Q: The target is the chicken T-cell-specific surface glycoprotein CD28 homolog, Ig-like V-type domain: LLIVANRTATLVCNYTYNGTGKEFRASLHKGTDSAVEVCFISWNMTKINSNSNKEFNCRGIHDKDKVIFNLWNMSASQTDIYFCKIEAMYPPPYVYNEKSNGTVIHVRET

The starting nanobody, numbered sequentially along its chain: QVQLVESGGGLVQAGGSLRLSCAASGSIKNFKRMGWYRQAPGKQRELVAAITSFGNIDYADSVKGRFTLSRDNAKNTVYLQMNSLKPEDTAVYYCNVELHKDYWGQGTQVTVSS

In silico complex, binder last:
Amino acid sequence: LLIVANRTATLVCNYTYNGTGKEFRASLHKGTDSAVEVCFISWNMTKINSNSNKEFNCRGIHDKDKVIFNLWNMSASQTDIYFCKIEAMYPPPYVYNEKSNGTVIHVRET
Amino acid sequence: QVQLVESGGGLVQAGGSLRLSCAASGSIKNFKRMGWYRQAPGKQRELVAAITSFGNIDYADSVKGRFTLSRDNAKNTVYLQMNSLKPEDTAVYYCNVELHKDYWGQGTQVTVSS
Repeated sequence: LLIVANRTATLVCNYTYNGTGKEFRASLHKGTDSAVEVCFISWNMTKINSNSNKEFNCRGIHDKDKVIFNLWNMSASQTDIYFCKIEAMYPPPYVYNEKSNGTVIHVRET
Repeated sequence: QVQLVESGGGLVQAGGSLRLSCAASGSIKNFKRMGWYRQAPGKQRELVAAITSFGNIDYADSVKGRFTLSRDNAKNTVYLQMNSLKPEDTAVYYCNVELHKDYWGQGTQVTVSS
């Protein structure tokens, strides 16, 4: 549970990967059924790409065995449960897919 | 939304070549993977070739060395060059873009006669 009074939130998504993956994607999702992807970060050994849904201000940062999602300028309507998802994208097999237990973010009215 | 239009399918003799094209309309800048799947009658849809957003390409073992996937970023188009075609390559070939969800084309028939 995160209580957000200043319209900013930070979610840390830890993961453990012991494989031969070379390209990865982490994404932050809002809600349970028909969840909306809030933002993502993709990386390999040399490149990083991150972007967000235009309804959100969000940036992903990769640091070793964790991904940090920073959200800012949040509104009370963005109060929800949020999930991290981390995937190995290349090479096959595409079976590494880890989803977090979820974090409730409560954005207080200001 | 994203719409996918395949072209280039047809009838070809074994040993011949075909080039499939898939043009995407709409924004795909945040795609995860895109490429080609195929489905023969009575079989499950299988991956043929796919490219990731960083440019890594995965080929099915059955087509390695014969098929080449390429992408034209400026045209939002992906191509599948199919050489040394065999009758077992006969299938409907579907373009796929993996984005926030999977988008599929209508499919293009490839028939390889012996």

A: Every structure and binding effect here is a computed estimate, not a measurement.

Q: Does K29W with T52Y represent a predicted improvement in binding?

A: No, a regression. In the binder's CDR1, Lys29 only grazes target Asn51, whereas tryptophan spreads across target residues 37–40 and 51–53. In CDR2, however, tyrosine loses Thr52's hydrogen bond and packing with target Glu23, and binder Arg33 loses its bond to the target's Met89 backbone. These losses may outweigh the added packing.

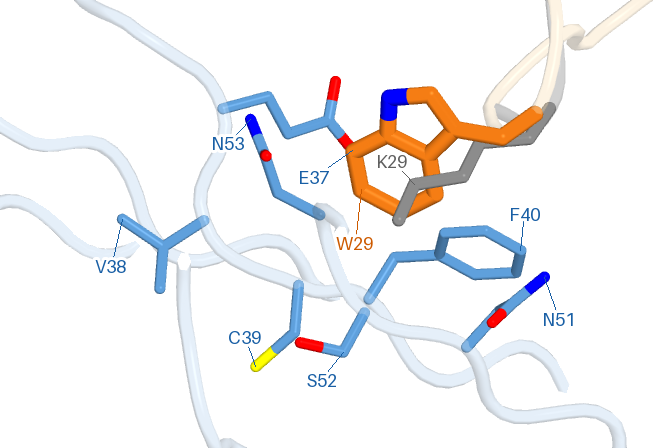
K29W near target Phe40 and Asn51, with the old side chain gray, the new orange and target residues blue. The close-ups each come from a single predicted structure, whose polar contacts are dashed; the text counts only contacts that most of the models share.

Q: Is F54L, in CDR2, expected to favour binding?

A: Yes, and it becomes the running best. Both side chains pack against target Glu23, Ser42 and Trp43, but leucine trades Lys47, Ile48 and Asn49 for Asn44. Binder Asn30 also leaves target Asn51 and bonds to Arg25 through its backbone. A smaller hydrophobic group may fit more comfortably.

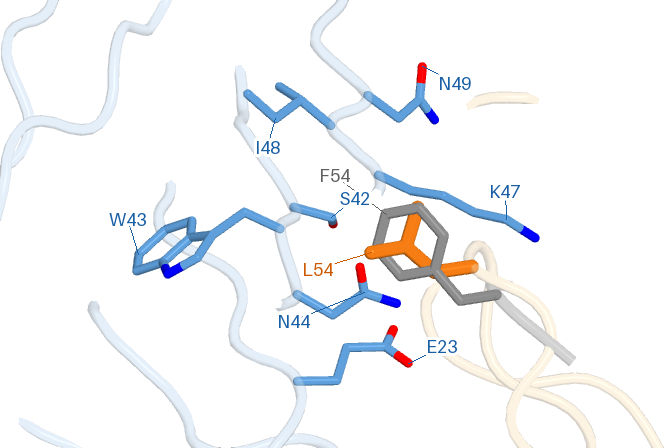
F54L among target Glu23, Ser42, Trp43 and Asn44.

Q: Is the variant with T52H and L54Y predicted to be a poorer binder than the running best?

A: Yes, far poorer, with no reliable binding arrangement. Both CDR2 residues normally touch target Glu23, and two larger rings might crowd it, though neither can be blamed individually.

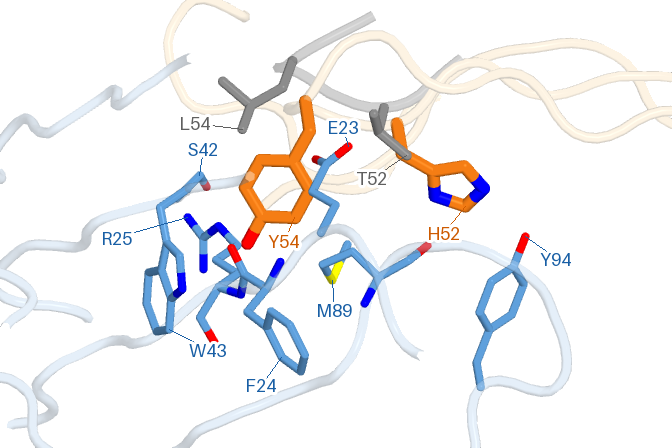
T52H and L54Y overlaid on the earlier pose, near target Glu23 and Trp43.

Q: Do N30S and L54N make this a weaker binder in the model?

A: Yes, much weaker, and its placement is uncertain. Serine shortens the CDR1 residue resting on target Phe40, while asparagine puts a polar amide where leucine meets target Trp43. Either could be responsible.

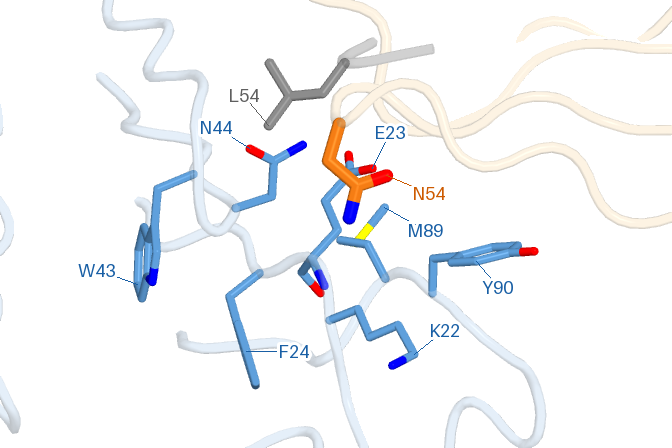
L54N overlaid on the earlier pose, near target Glu23, Trp43 and Asn44.

Q: Is predicted binding gained or reduced with K32R, in CDR1?

A: Neither, so Lys32 stays. Arginine preserves the salt bridge to target Glu87 and the packing on Arg25 and Met89. It avoids the like charge of target Lys85 but remains near Arg25. Either positive side chain seems to serve.

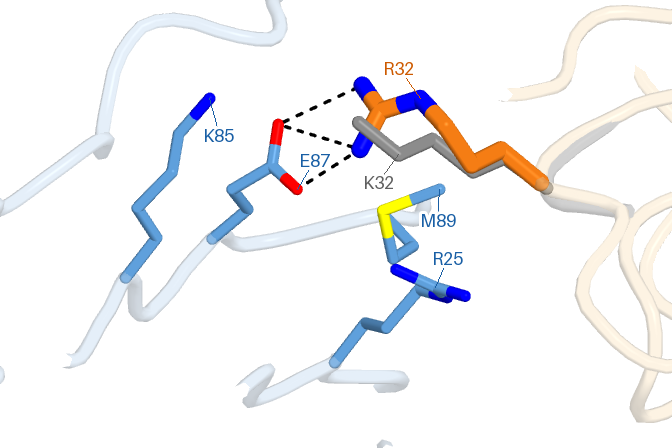
K32R with target Arg25, Lys85, Glu87 and Met89.

Q: Would L54K be expected to bind any differently from the running best?

A: Yes, far more weakly, with no trustworthy pose. Although target Glu23 is nearby, a charged tip probably suits the surface around Ser42 and Trp43 less than leucine's branched hydrocarbon does.

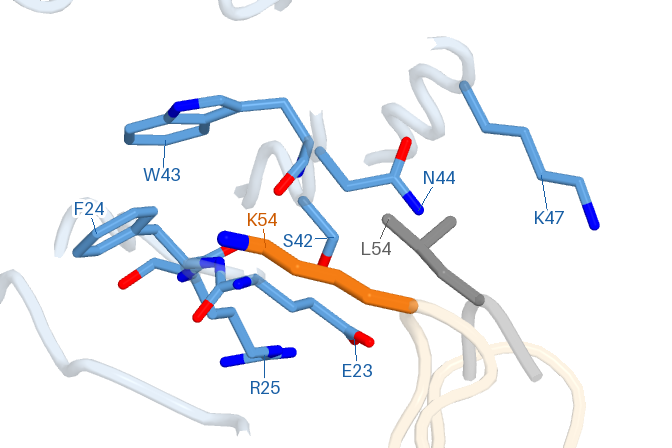
L54K overlaid on the earlier pose, near target Glu23, Ser42 and Trp43.

Q: Do T52G and I57L, both in CDR2, improve predicted binding?

A: No, they bring a large regression and no dependable complex. Glycine removes the hydroxyl that bonds to target Glu23, while Ile57 only brushes target Tyr90. Losing threonine is the likelier cause, but this step cannot separate them.

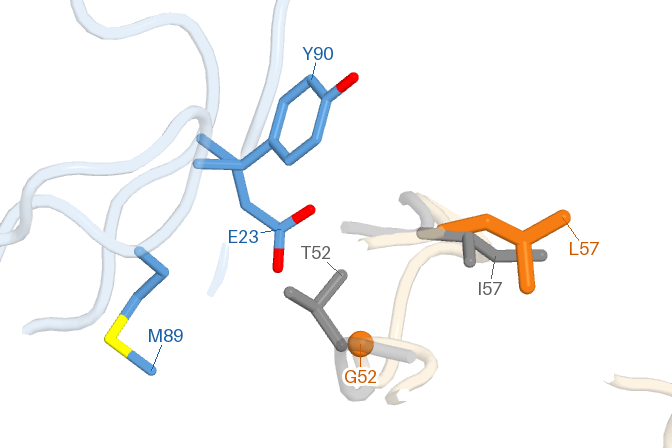
T52G and I57L near target Glu23, Met89 and Tyr90.

Q: Is N56G, also in CDR2, favourable in the predictions?

A: It is neutral and is not kept. Asn56 hydrogen-bonds to target Glu23 and packs against Tyr90, whereas glycine hardly reaches either. Those contacts appear dispensable.

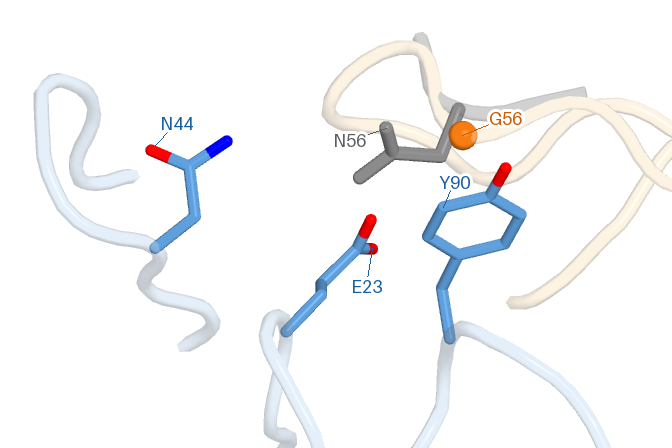
N56G beside target Glu23 and Tyr90.

Q: Is the variant with N56S and H100N modelled as a poorer binder?

A: No, a better one, and both substitutions join the running best. Serine retains asparagine's contacts with target Glu23 and Tyr90. In CDR3, His100 has no lasting contact, while Asn100 just reaches target Glu37. Binder Leu54 gains a backbone hydrogen bond to target Lys47, which may help, but neither substitution can take sole credit.

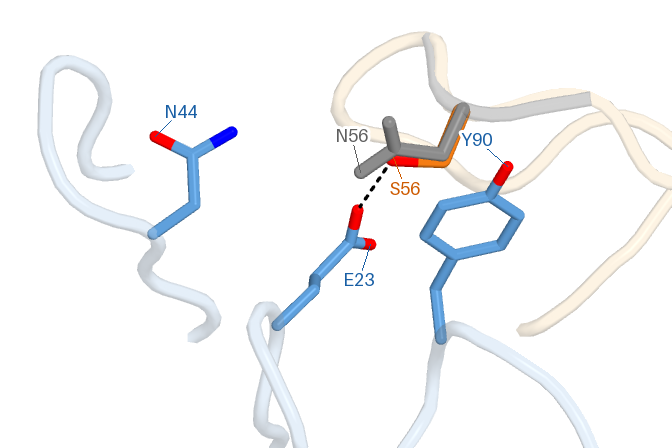
N56S beside target Glu23, Asn44 and Tyr90.

Q: Does R33P, in CDR1, weaken predicted binding?

A: Yes, greatly. Proline still touches target Met89 but loses arginine's hydrogen bond to that residue's backbone and its packing on Tyr94. Binder Lys32 stops packing on target Arg25, and Leu54 loses its bond to target Lys47. Proline lacks arginine's reach and hydrogen-bond donors, and may also distort the loop.

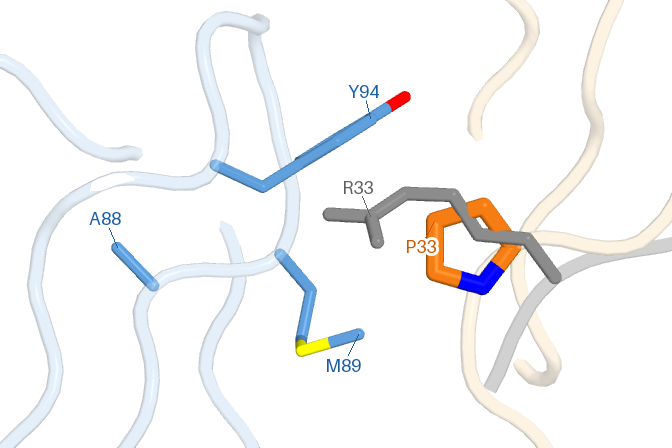
R33P near target Ala88, Met89 and Tyr94.

Q: Is binding expected to be gained or reduced with K29L and K32R?

A: Neither, and the running best stands. Leucine makes only glancing contact with target Phe40 and Asn51, where Lys29 packs on Asn51. Arg32 gives up target Met89 but keeps the Glu87 salt bridge, which probably matters more.

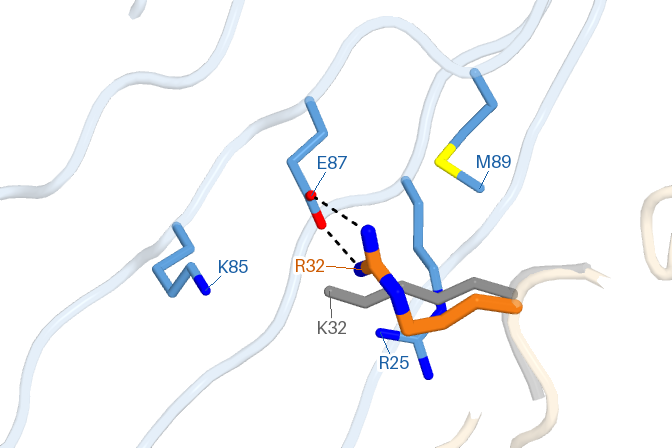
K32R with target Arg25, Glu87 and Met89.

Q: Would K29S with S56A bind any differently in the model?

A: No, essentially the same, so neither is adopted. Ser29 only skims target Phe40 and Asn51. Ala56 keeps the packing on target Tyr90 without serine's bond to Glu23, again suggesting that this bond is optional.

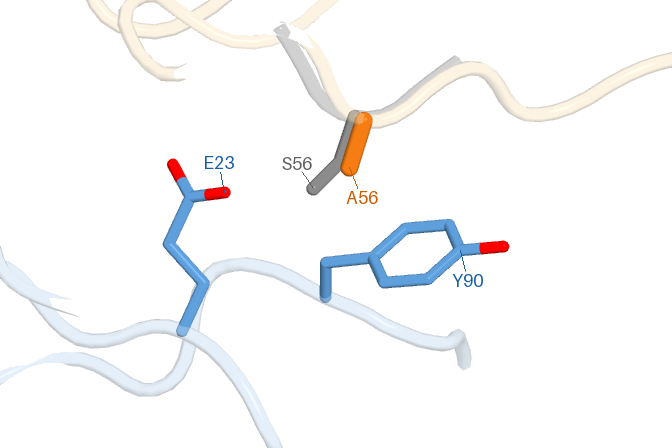
S56A beside target Glu23 and Tyr90.

Q: Does D58Y, in CDR2, represent a predicted improvement?

A: Yes, and it is carried forward. Asp58 touches target Pro92 and hydrogen-bonds to Tyr94. Tyrosine gives up that bond but packs against Tyr90 and Pro92, and the binder's framework Leu47 now meets Pro92 and Tyr94. This ring-rich patch seems to reward nonpolar cover, even though binder Asn30 loses its bond to target Arg25.

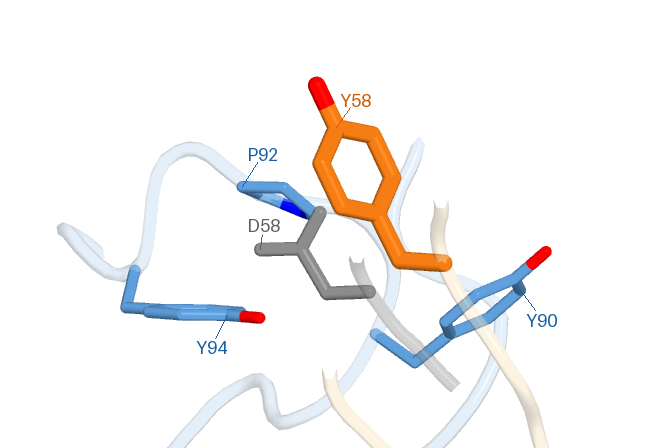
D58Y with target Tyr90, Pro92 and Tyr94.

Q: Is L54D computed to be a favourable change?

A: No, strongly unfavourable, with no convincing pose. Leucine packs on target Glu23, Ser42, Trp43, Asn44 and Lys47. Aspartate offers less nonpolar surface and could repel Glu23. Since lysine also fails, the site apparently dislikes either charge.

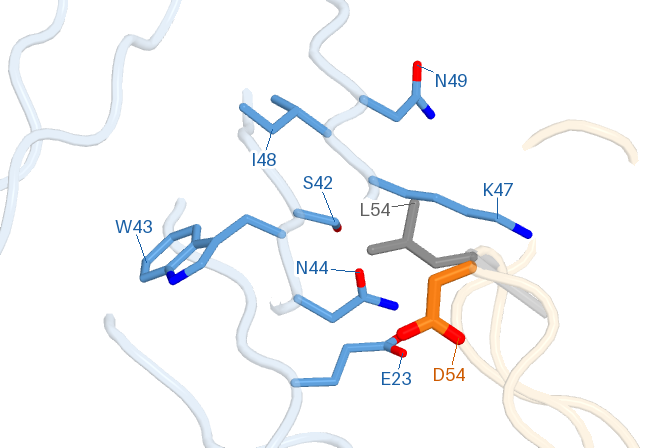
L54D overlaid on the earlier pose, near target Glu23, Trp43 and Lys47.

Q: Do E98D and K101R, both in CDR3, give a poorer predicted binder?

A: No, an equivalent one, which is set aside. Both substitutions preserve charge, and neither position holds a steady contact before or after.

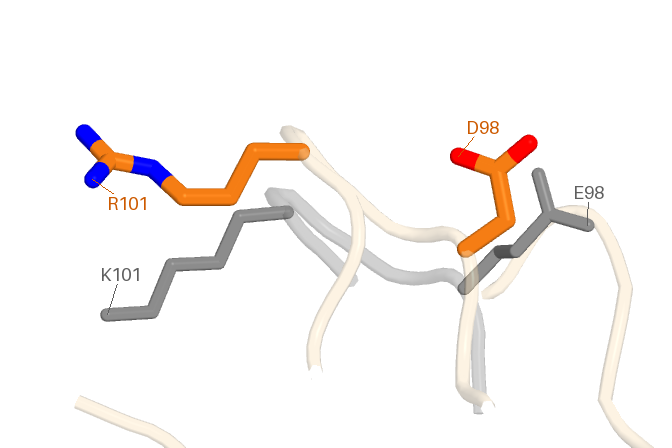
E98D and K101R, with no target residue close enough to draw.

Q: Is binding expected to be weaker with S53I and K101R?

A: Not weaker, just equivalent, so neither is retained. In CDR2, Ser53 lightly touches target Glu23 and Ser42, while isoleucine packs on Phe40. Binder Leu47 loses its contact with target Pro92, perhaps offsetting that gain. Arg101 stays out of contact.

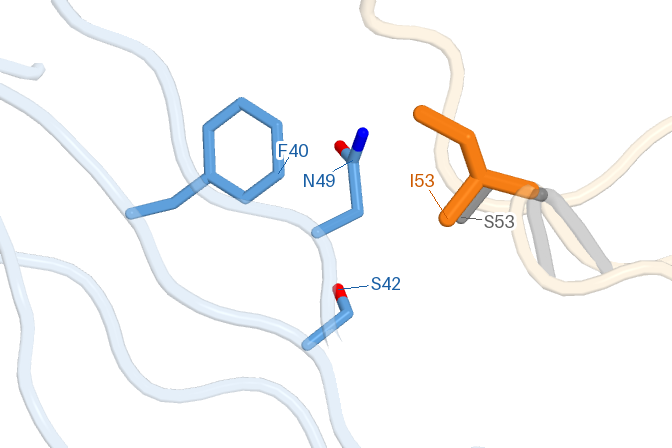
S53I near target Phe40, Ser42 and Asn49.

Q: Is predicted binding gained or reduced with K101R alone?

A: It is unchanged, and Lys101 stays. Neither side chain engages the target steadily from this CDR3 position.

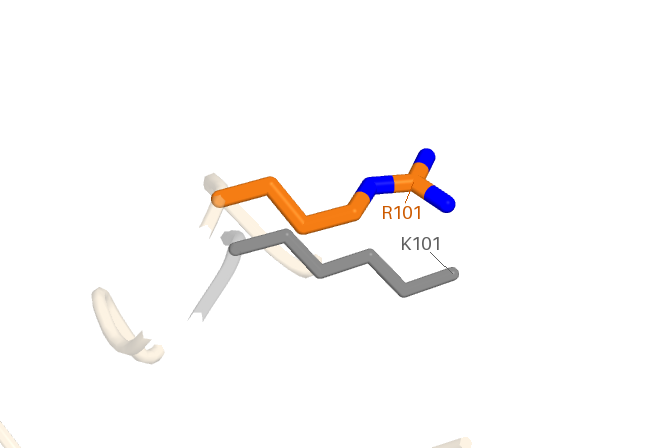
K101R, with no target residue close enough to draw.

Q: Would K29E with E98D be expected to bind any differently?

A: Essentially no differently, so the running best remains. Glu29 turns lysine's faint contact with target Asn51 into a hydrogen bond, while Asp98 stays out of contact. A bond at the interface's edge may do little more than replace one to water.

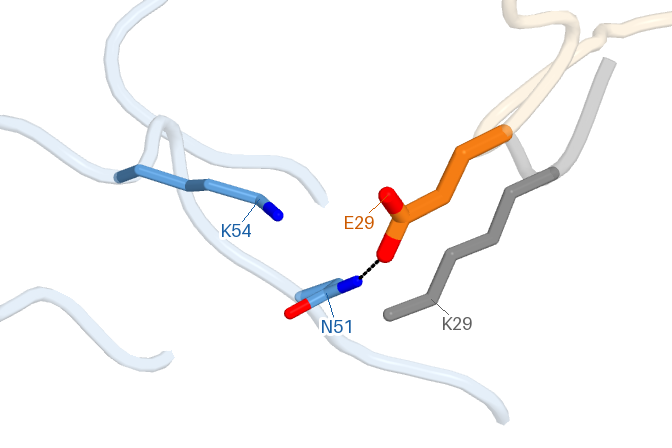
K29E near target Asn51 and Lys54.

Q: Which design is best overall?

A: The one carrying F54L, N56S, D58Y and H100N. It is predicted to bind far better than the start, with a confidently modelled interface: QVQLVESGGGLVQAGGSLRLSCAASGSIKNFKRMGWYRQAPGKQRELVAAITSLGSIYYADSVKGRFTLSRDNAKNTVYLQMNSLKPEDTAVYYCNVELNKDYWGQGTQVTVSS

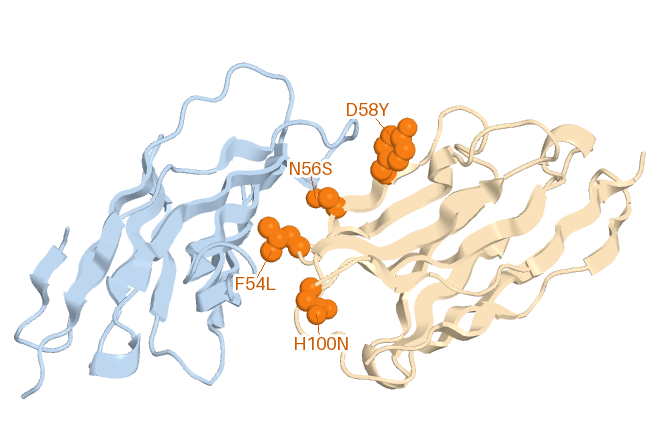
The final complex, target pale blue and binder pale orange, with side chains that differ from the start as orange spheres.

Q: What does this target want from a binder?

A: The predictions favour an interface carried by CDR1 and CDR2. At binder position 54, leucine does best against target Ser42 and Trp43, with phenylalanine workable. At 58, tyrosine covers target Tyr90 and Pro92, supported by framework Leu47.

The preferred polar contacts are binder Thr52 with target Glu23, Arg33 with the target's Met89 backbone, and lysine or arginine at 32 with target Glu87. Binder Asn30 rests on target Phe40, though its own contribution is unresolved. Position 56 accepts several small residues, and the substitutions at 29, 53, 98 and 101 bring no evident gain.

The predictions argue against charge at 54 and proline at 33. Replacing Thr52, or putting asparagine or tyrosine at 54, also looks risky, although those changes appear only alongside other substitutions.